The starting design is a 78-residue minibinder that lays its beta strands and C-terminal tail against a cupin type-2 domain-containing protein from Micromonosporaceae.

Target: MRIMTYPVEQGRDITDFGSSGVKFCPLTRIGRGGVAVMHVAAGGEIGRHPATVDQLFVVVAGRGSVCGHDGVWEPIATGKAAFWAAGEEHTTRADEPLVAVVIEVSQETVANHPAS

Starting binder: MSVKERYKEKIKSYEGLSDEELLEKLKEFAEEIRKNEGDELAEAKYLRGNFFVLFAEYENLIIRKEGDKVEIYEHEGY

In silico complex, binder last:
Amino acid sequence: MRIMTYPVEQGRDITDFGSSGVKFCPLTRIGRGGVAVMHVAAGGEIGRHPATVDQLFVVVAGRGSVCGHDGVWEPIATGKAAFWAAGEEHTTRADEPLVAVVIEVSQETVANHPAS
Amino acid sequence: MSVKERYKEKIKSYEGLSDEELLEKLKEFAEEIRKNEGDELAEAKYLRGNFFVLFAEYENLIIRKEGDKVEIYEHEGY
């Protein structure tokens, strides 16, 4: 057993894609994806960028807004998750300090192995 | 130099190509990684718009093509 931590103070600052107020705390990689915790300060933004694999953005604290490819903003808060498909450009804005568990899942699982 | 620095340097050498030529070069590079470095999951794909991705064991790299230039982003899962 191993206990892992994801405190905002130890998070890596994300400034790519015009992001601001964003701390990234990786937990583990799983193939082409993985699990991480994102901390977004009030008024902060995870700038618009494409998902590389399917992604769940699971809000566990705070509130804000998200949008996907169509650019239509939707409110999100504790108890809700956004799903973005691989290739989908997406953006997150925090109204309050926001904490999300980001789960990236690749579709190249065993079901996608070529027949030999 | 580090594996990810080598990959960025290689991808940066693909500036000045068309979208189709860039994707072809990225796929060739992913094949070299699979053959020579033991990363069986290495793969390059077109994502959307002007974005491409190189999946690698050490890191996914997002490649943004802007005219003749490429920008490379280290993407660890967000």

Hydrophobic side chains on the binder's strands cover target Pro50, Thr52 and Val53. Polar contacts hold target Arg29 and Arg32, while the tail reaches toward target Met38 and His49. Every structure here is predicted, and every binding outcome is computed from those models rather than measured. Each mutant builds on the current lead, initially the starting design.

What does E9D do at a binder helix position with no lasting target contact?

Result: Predicted binding is essentially unchanged. Asp9 also stays clear of the target, and the mutation is not kept.

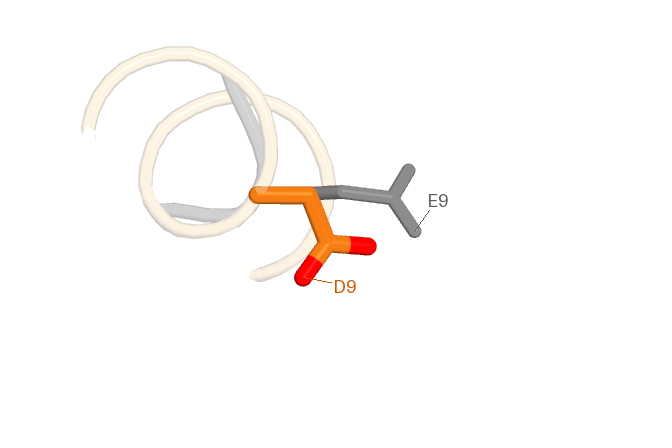
E9D, with no target residue near enough to draw; close-ups show old side chains in gray, new ones in orange and target residues in blue. Only one of the repeated predictions is pictured each time, with dashes for its possible hydrogen bonds; the text goes by what most predictions agree on, which may be fewer bonds.

Binder Leu41, in a loop, makes a backbone hydrogen bond to target Arg32. What happens with L41M?

Result: The modelled interface is about as good as before. Met41 retains the bond, which needs no particular side chain. The current lead stands.

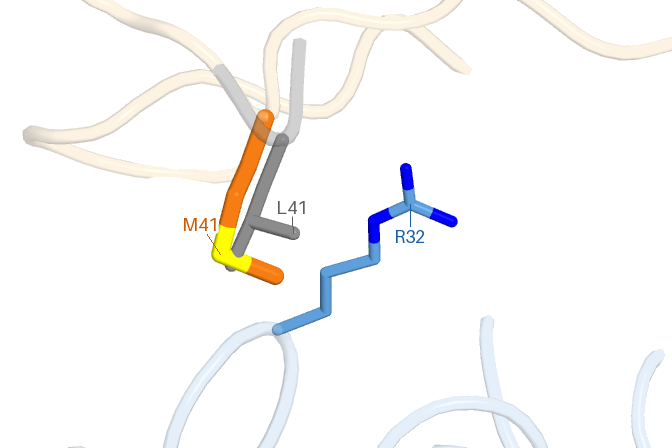
L41M beside target Arg32.

On the binder's first strand, Arg48 hydrogen-bonds to target His69 and rests against it and Gly87. In the tail, Gly77 grazes the target. How do R48A and G77E fare together?

Result: Predicted binding is much weaker, and no reliable pose emerges. Lost arginine contacts or a crowded tail could be responsible, but the pair cannot separate them.

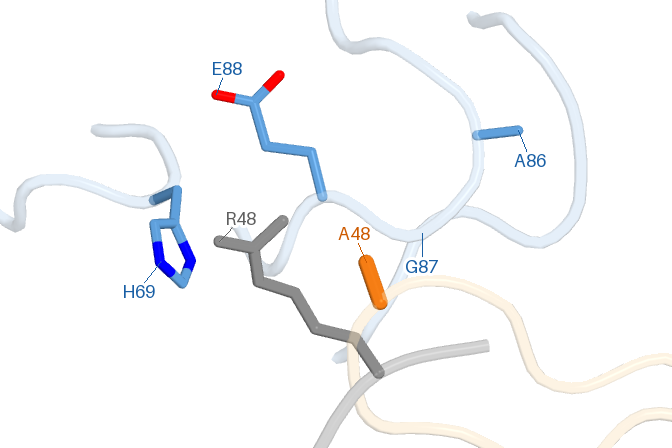
R48A overlaid on the earlier pose, with target His69, Ala86, Gly87 and Glu88.

Binder Glu43, also on the first strand, lies against target Arg32 and forms a salt bridge with it. What does E43P do?

Result: The modelled interface deteriorates. Pro43 only brushes that arginine, and binder Leu41 and Asn60 lose their hydrogen bonds to it. Removing the charge probably hurts, and proline may also distort the strand.

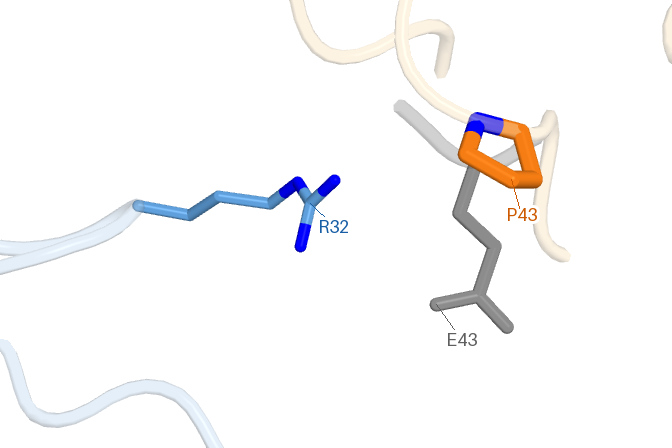
E43P beside target Arg32.

What if the same salt-bridging glutamate is changed by E43D?

Result: This mutant is predicted to bind more tightly and becomes the current lead. Asp43 keeps the salt bridge, while binder Asn60 gains a hydrogen bond to target Arg29 and contact with target Thr52. The shorter acid may let the sheet settle more favorably.

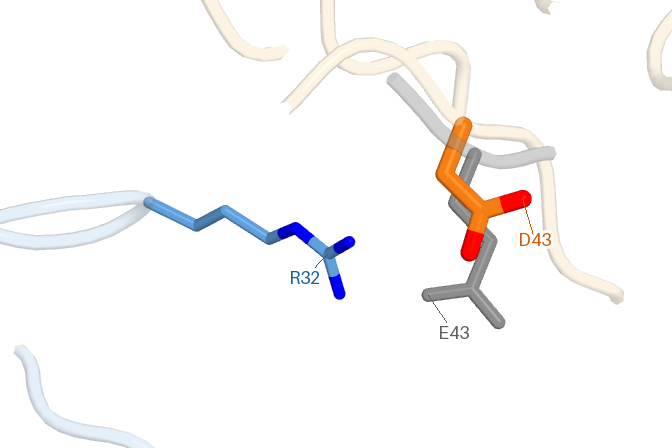
E43D beside target Arg32.

Binder Arg48 now touches target Gly87, and Ile62, on the binder's third strand, touches target Phe17, Pro50 and Thr52. What follows from R48D with I62L?

Result: The modelled interface deteriorates sharply. Asp48 scarcely reaches target Gly87, and Leu62 loses target Thr52. Both thin the packing, so either could be to blame.

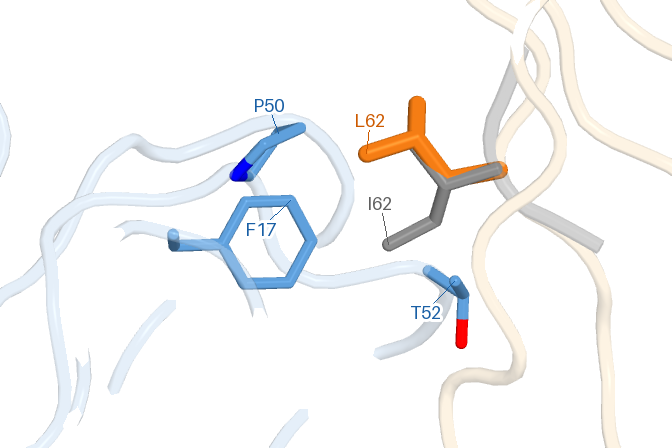
I62L among target Phe17, Pro50 and Thr52.

Binder Glu59, on the third strand, skims target Arg29. How does E59A fare?

Result: Predicted binding holds roughly level, and the mutation is set aside. Ala59 has no lasting target contact, suggesting that the glutamate adds little.

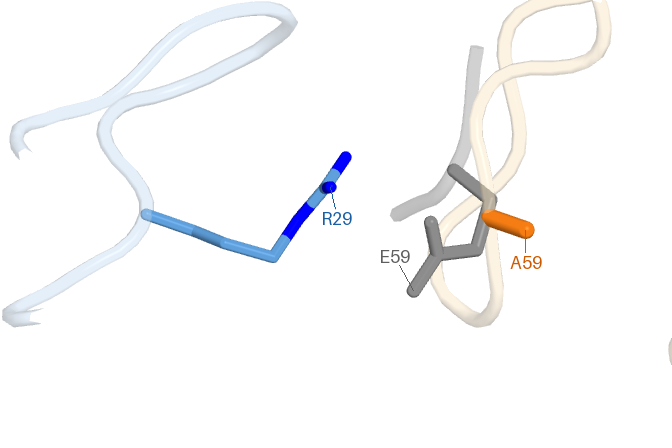
E59A near target Arg29.

The binder's neighboring loop residue, Tyr58, makes a backbone hydrogen bond to target Arg29. What about Y58E?

Result: There is no clear change in predicted binding, so Tyr58 stays. Glu58 loses the bond, but binder Ala56 and Glu57 form backbone bonds to the same arginine, plausibly compensating.

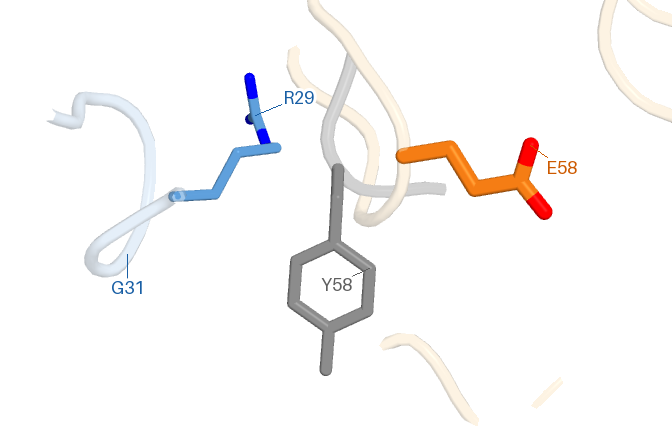
Y58E with target Arg29 and Gly31.

Phe51, on the binder's second strand, covers target Pro50 and Glu89. Tyr73, on its fourth, meets target Asp16 and Phe17. What do F51I and Y73L do together?

Result: The mutant is predicted to bind more weakly. Ile51 retains only target Pro50, and Leu73 only target Phe17. The aromatic rings probably cover this surface better, though their separate contributions are unknown.

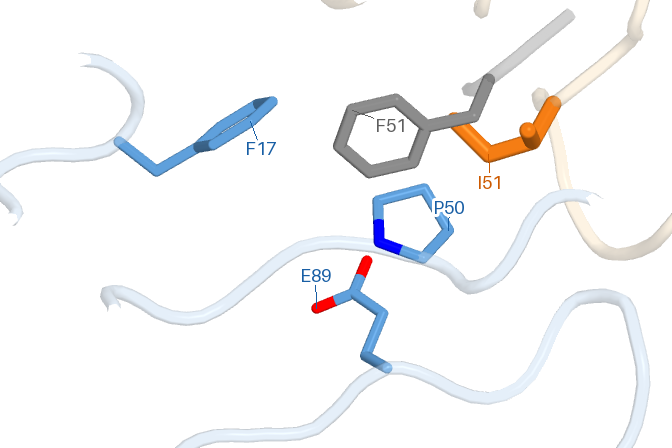
F51I with target Phe17, Pro50 and Glu89.

Binder Phe55, on the second strand, leans on target Arg32 and Val53. Glu76, in the tail, forms a salt bridge with target Arg12 and touches target Phe24. How does F55L plus E76F turn out?

Result: Predicted binding is weaker. Phe76 meets target Ile14, Phe24, Met38 and His49, but the salt bridge is gone and Leu55 loses target Val53. The added hydrophobic contact apparently fails to offset the losses.

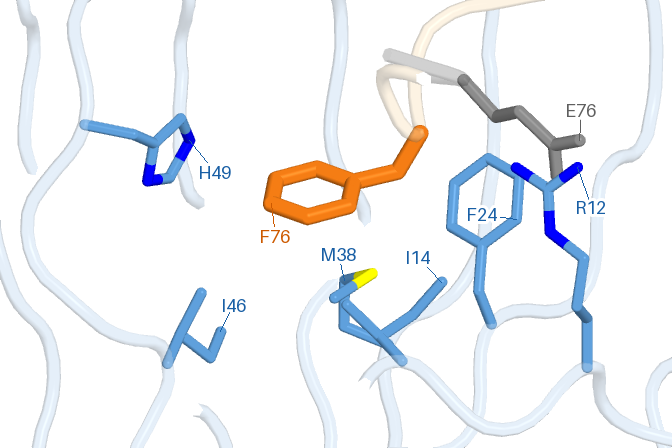
E76F with target Arg12, Ile14, Phe24, Met38, Ile46 and His49.

Binder Leu41 sits against target Gly31 and bonds through the backbone to target Arg32, which binder Phe55 also contacts. What happens with L41Q and F55V?

Result: The mutant is predicted to bind far more weakly, with no dependable placement on the target. Reduced hydrophobic cover around this target loop is a possible cause, but neither mutation is isolated.

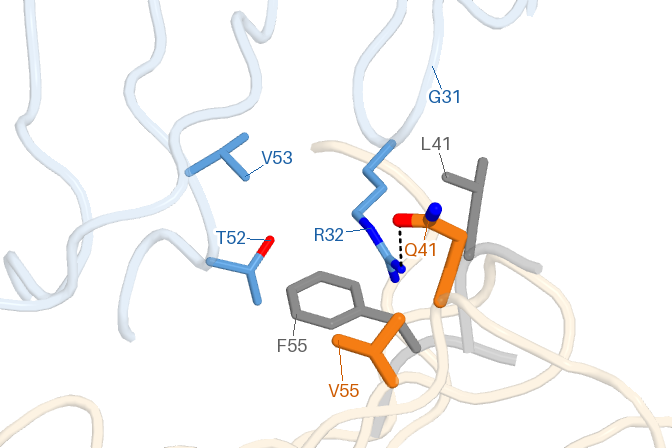
F55V and L41Q with target Gly31, Arg32, Thr52 and Val53.

What does F51K do where the binder's phenylalanine lies over target Pro50 and Glu89?

Result: Predicted binding is far weaker. Lys51 still touches the proline and forms a salt bridge with the glutamate, yet binder Tyr58 and Asn60 lose hydrogen bonds at target Arg29 and Arg32. The ring may seat the sheet in a way that a flexible lysine cannot.

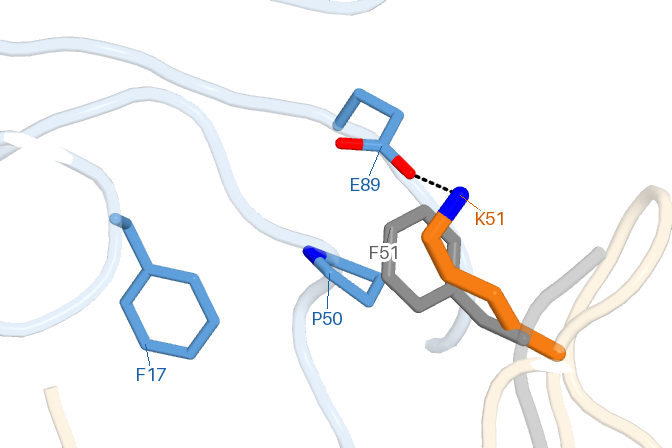
F51K with target Phe17, Pro50 and Glu89.

Glu37, on the binder's second helix, has no lasting target contact, and binder Glu59 grazes target Arg29. What comes of pairing E37T with E59A?

Result: The modelled interface improves, and both mutations enter the current lead. Thr37 stays off the target and Ala59 only skims target Arg29, so the contacts offer no explanation. Since E59A alone is neutral, E37T probably matters, by itself or in combination.

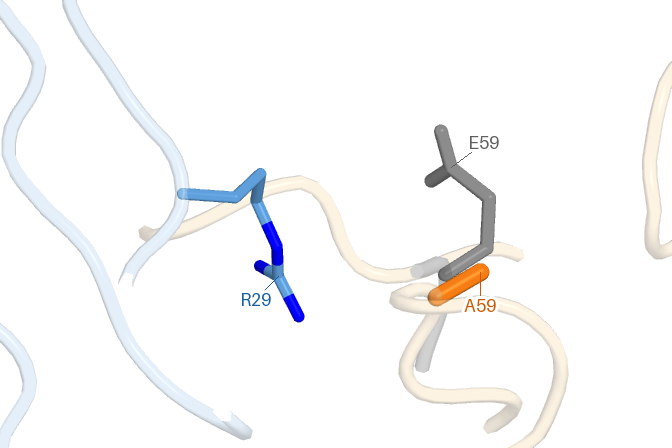
E59A near target Arg29.

Binder Leu47, on the first strand, nestles against target Pro50, Thr52 and Gly87. How does L47N fare?

Result: The modelled interface deteriorates severely. Asn47 hydrogen-bonds to the backbone of target Ala86 but leaves target Pro50 and Thr52. The binder also loses its Phe51 packing and Asp43 salt bridge, suggesting that the nonpolar leucine anchors a wider area.

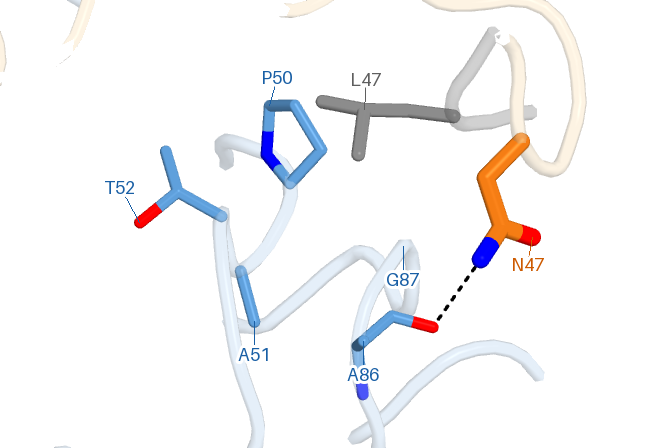
L47N with target Pro50, Ala51, Thr52, Ala86 and Gly87.

The binder's C-terminal Tyr78 touches target Ile14, Met38, Ile46 and His49, with backbone hydrogen bonds to target His49 and Gln55. What does Y78A do?

Result: Predicted binding is stronger, making this the current lead. Ala78 tucks against target Met38, Phe57 and Val102, with backbone bonds to target His49 and His90. A methyl group seems to let the chain end settle into a recess that tyrosine fits less well.

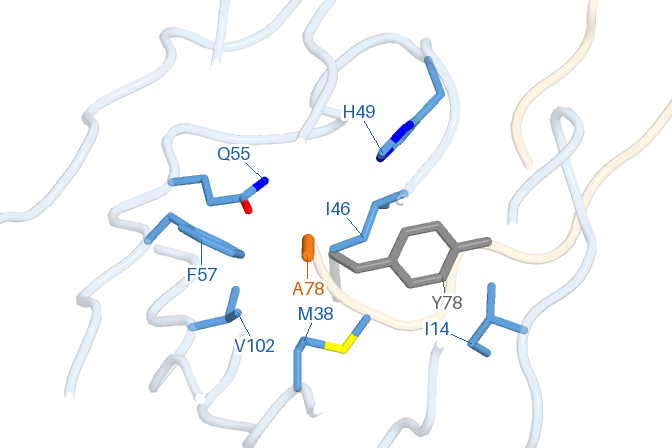
Y78A among target Ile14, Met38, Ile46, His49, Gln55, Phe57 and Val102.

With binder Ala78 held by those three hydrophobic residues and two histidines, what is the effect of A78V?

Result: This mutant is predicted to bind more weakly. Val78 contacts only target Phe24 and loses both hydrogen bonds. Its branched side chain is probably too wide for the space alanine occupies.

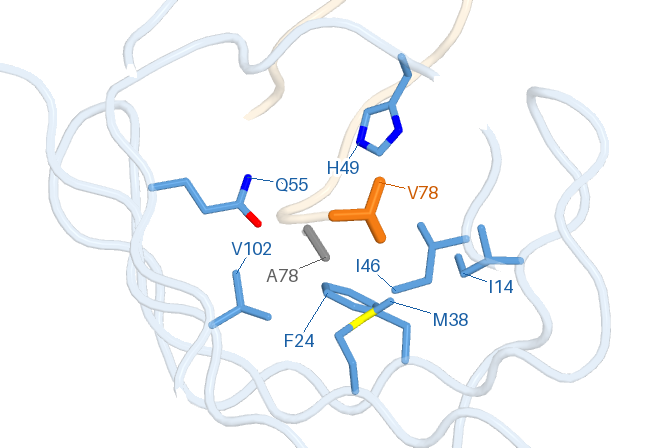
A78V among target Ile14, Phe24, Met38, Ile46, His49, Gln55 and Val102.

The best design overall carries E37T, E43D, E59A and Y78A. Its interface is modelled with confidence, and its predicted binding is much stronger than that of the starting design.

Final binder: MSVKERYKEKIKSYEGLSDEELLEKLKEFAEEIRKNTGDELADAKYLRGNFFVLFAEYANLIIRKEGDKVEIYEHEGA

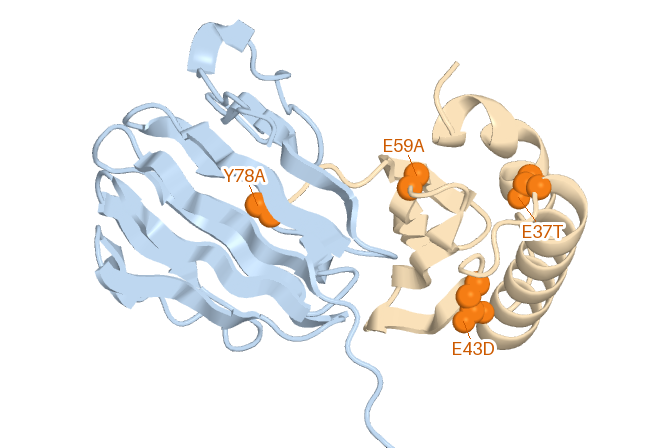
The final complex, with the target pale blue, the binder pale orange and side chains that differ from the start as orange spheres.

For this target, the predictions favor a hydrophobic sheet face over target Pro50, Thr52 and Val53. The clearest evidence is for binder Leu47 and Phe51, where polar replacements fare badly despite making new bonds. Paired mutations suggest, less directly, keeping binder Phe55, Ile62 and Tyr73, along with Arg48 and the salt-bridging Glu76.

Around that core, the models favor a short acid at binder position 43 facing target Arg32, with binder Asn60 hydrogen-bonding nearby. At binder position 78 they prefer a small alanine whose backbone reaches target His49 and His90. Binder Thr37 and Ala59 are favored together, for reasons the contacts leave open. The predictions argue against proline at binder position 43, extra bulk at the C-terminus, and trading broad nonpolar packing for a single polar contact.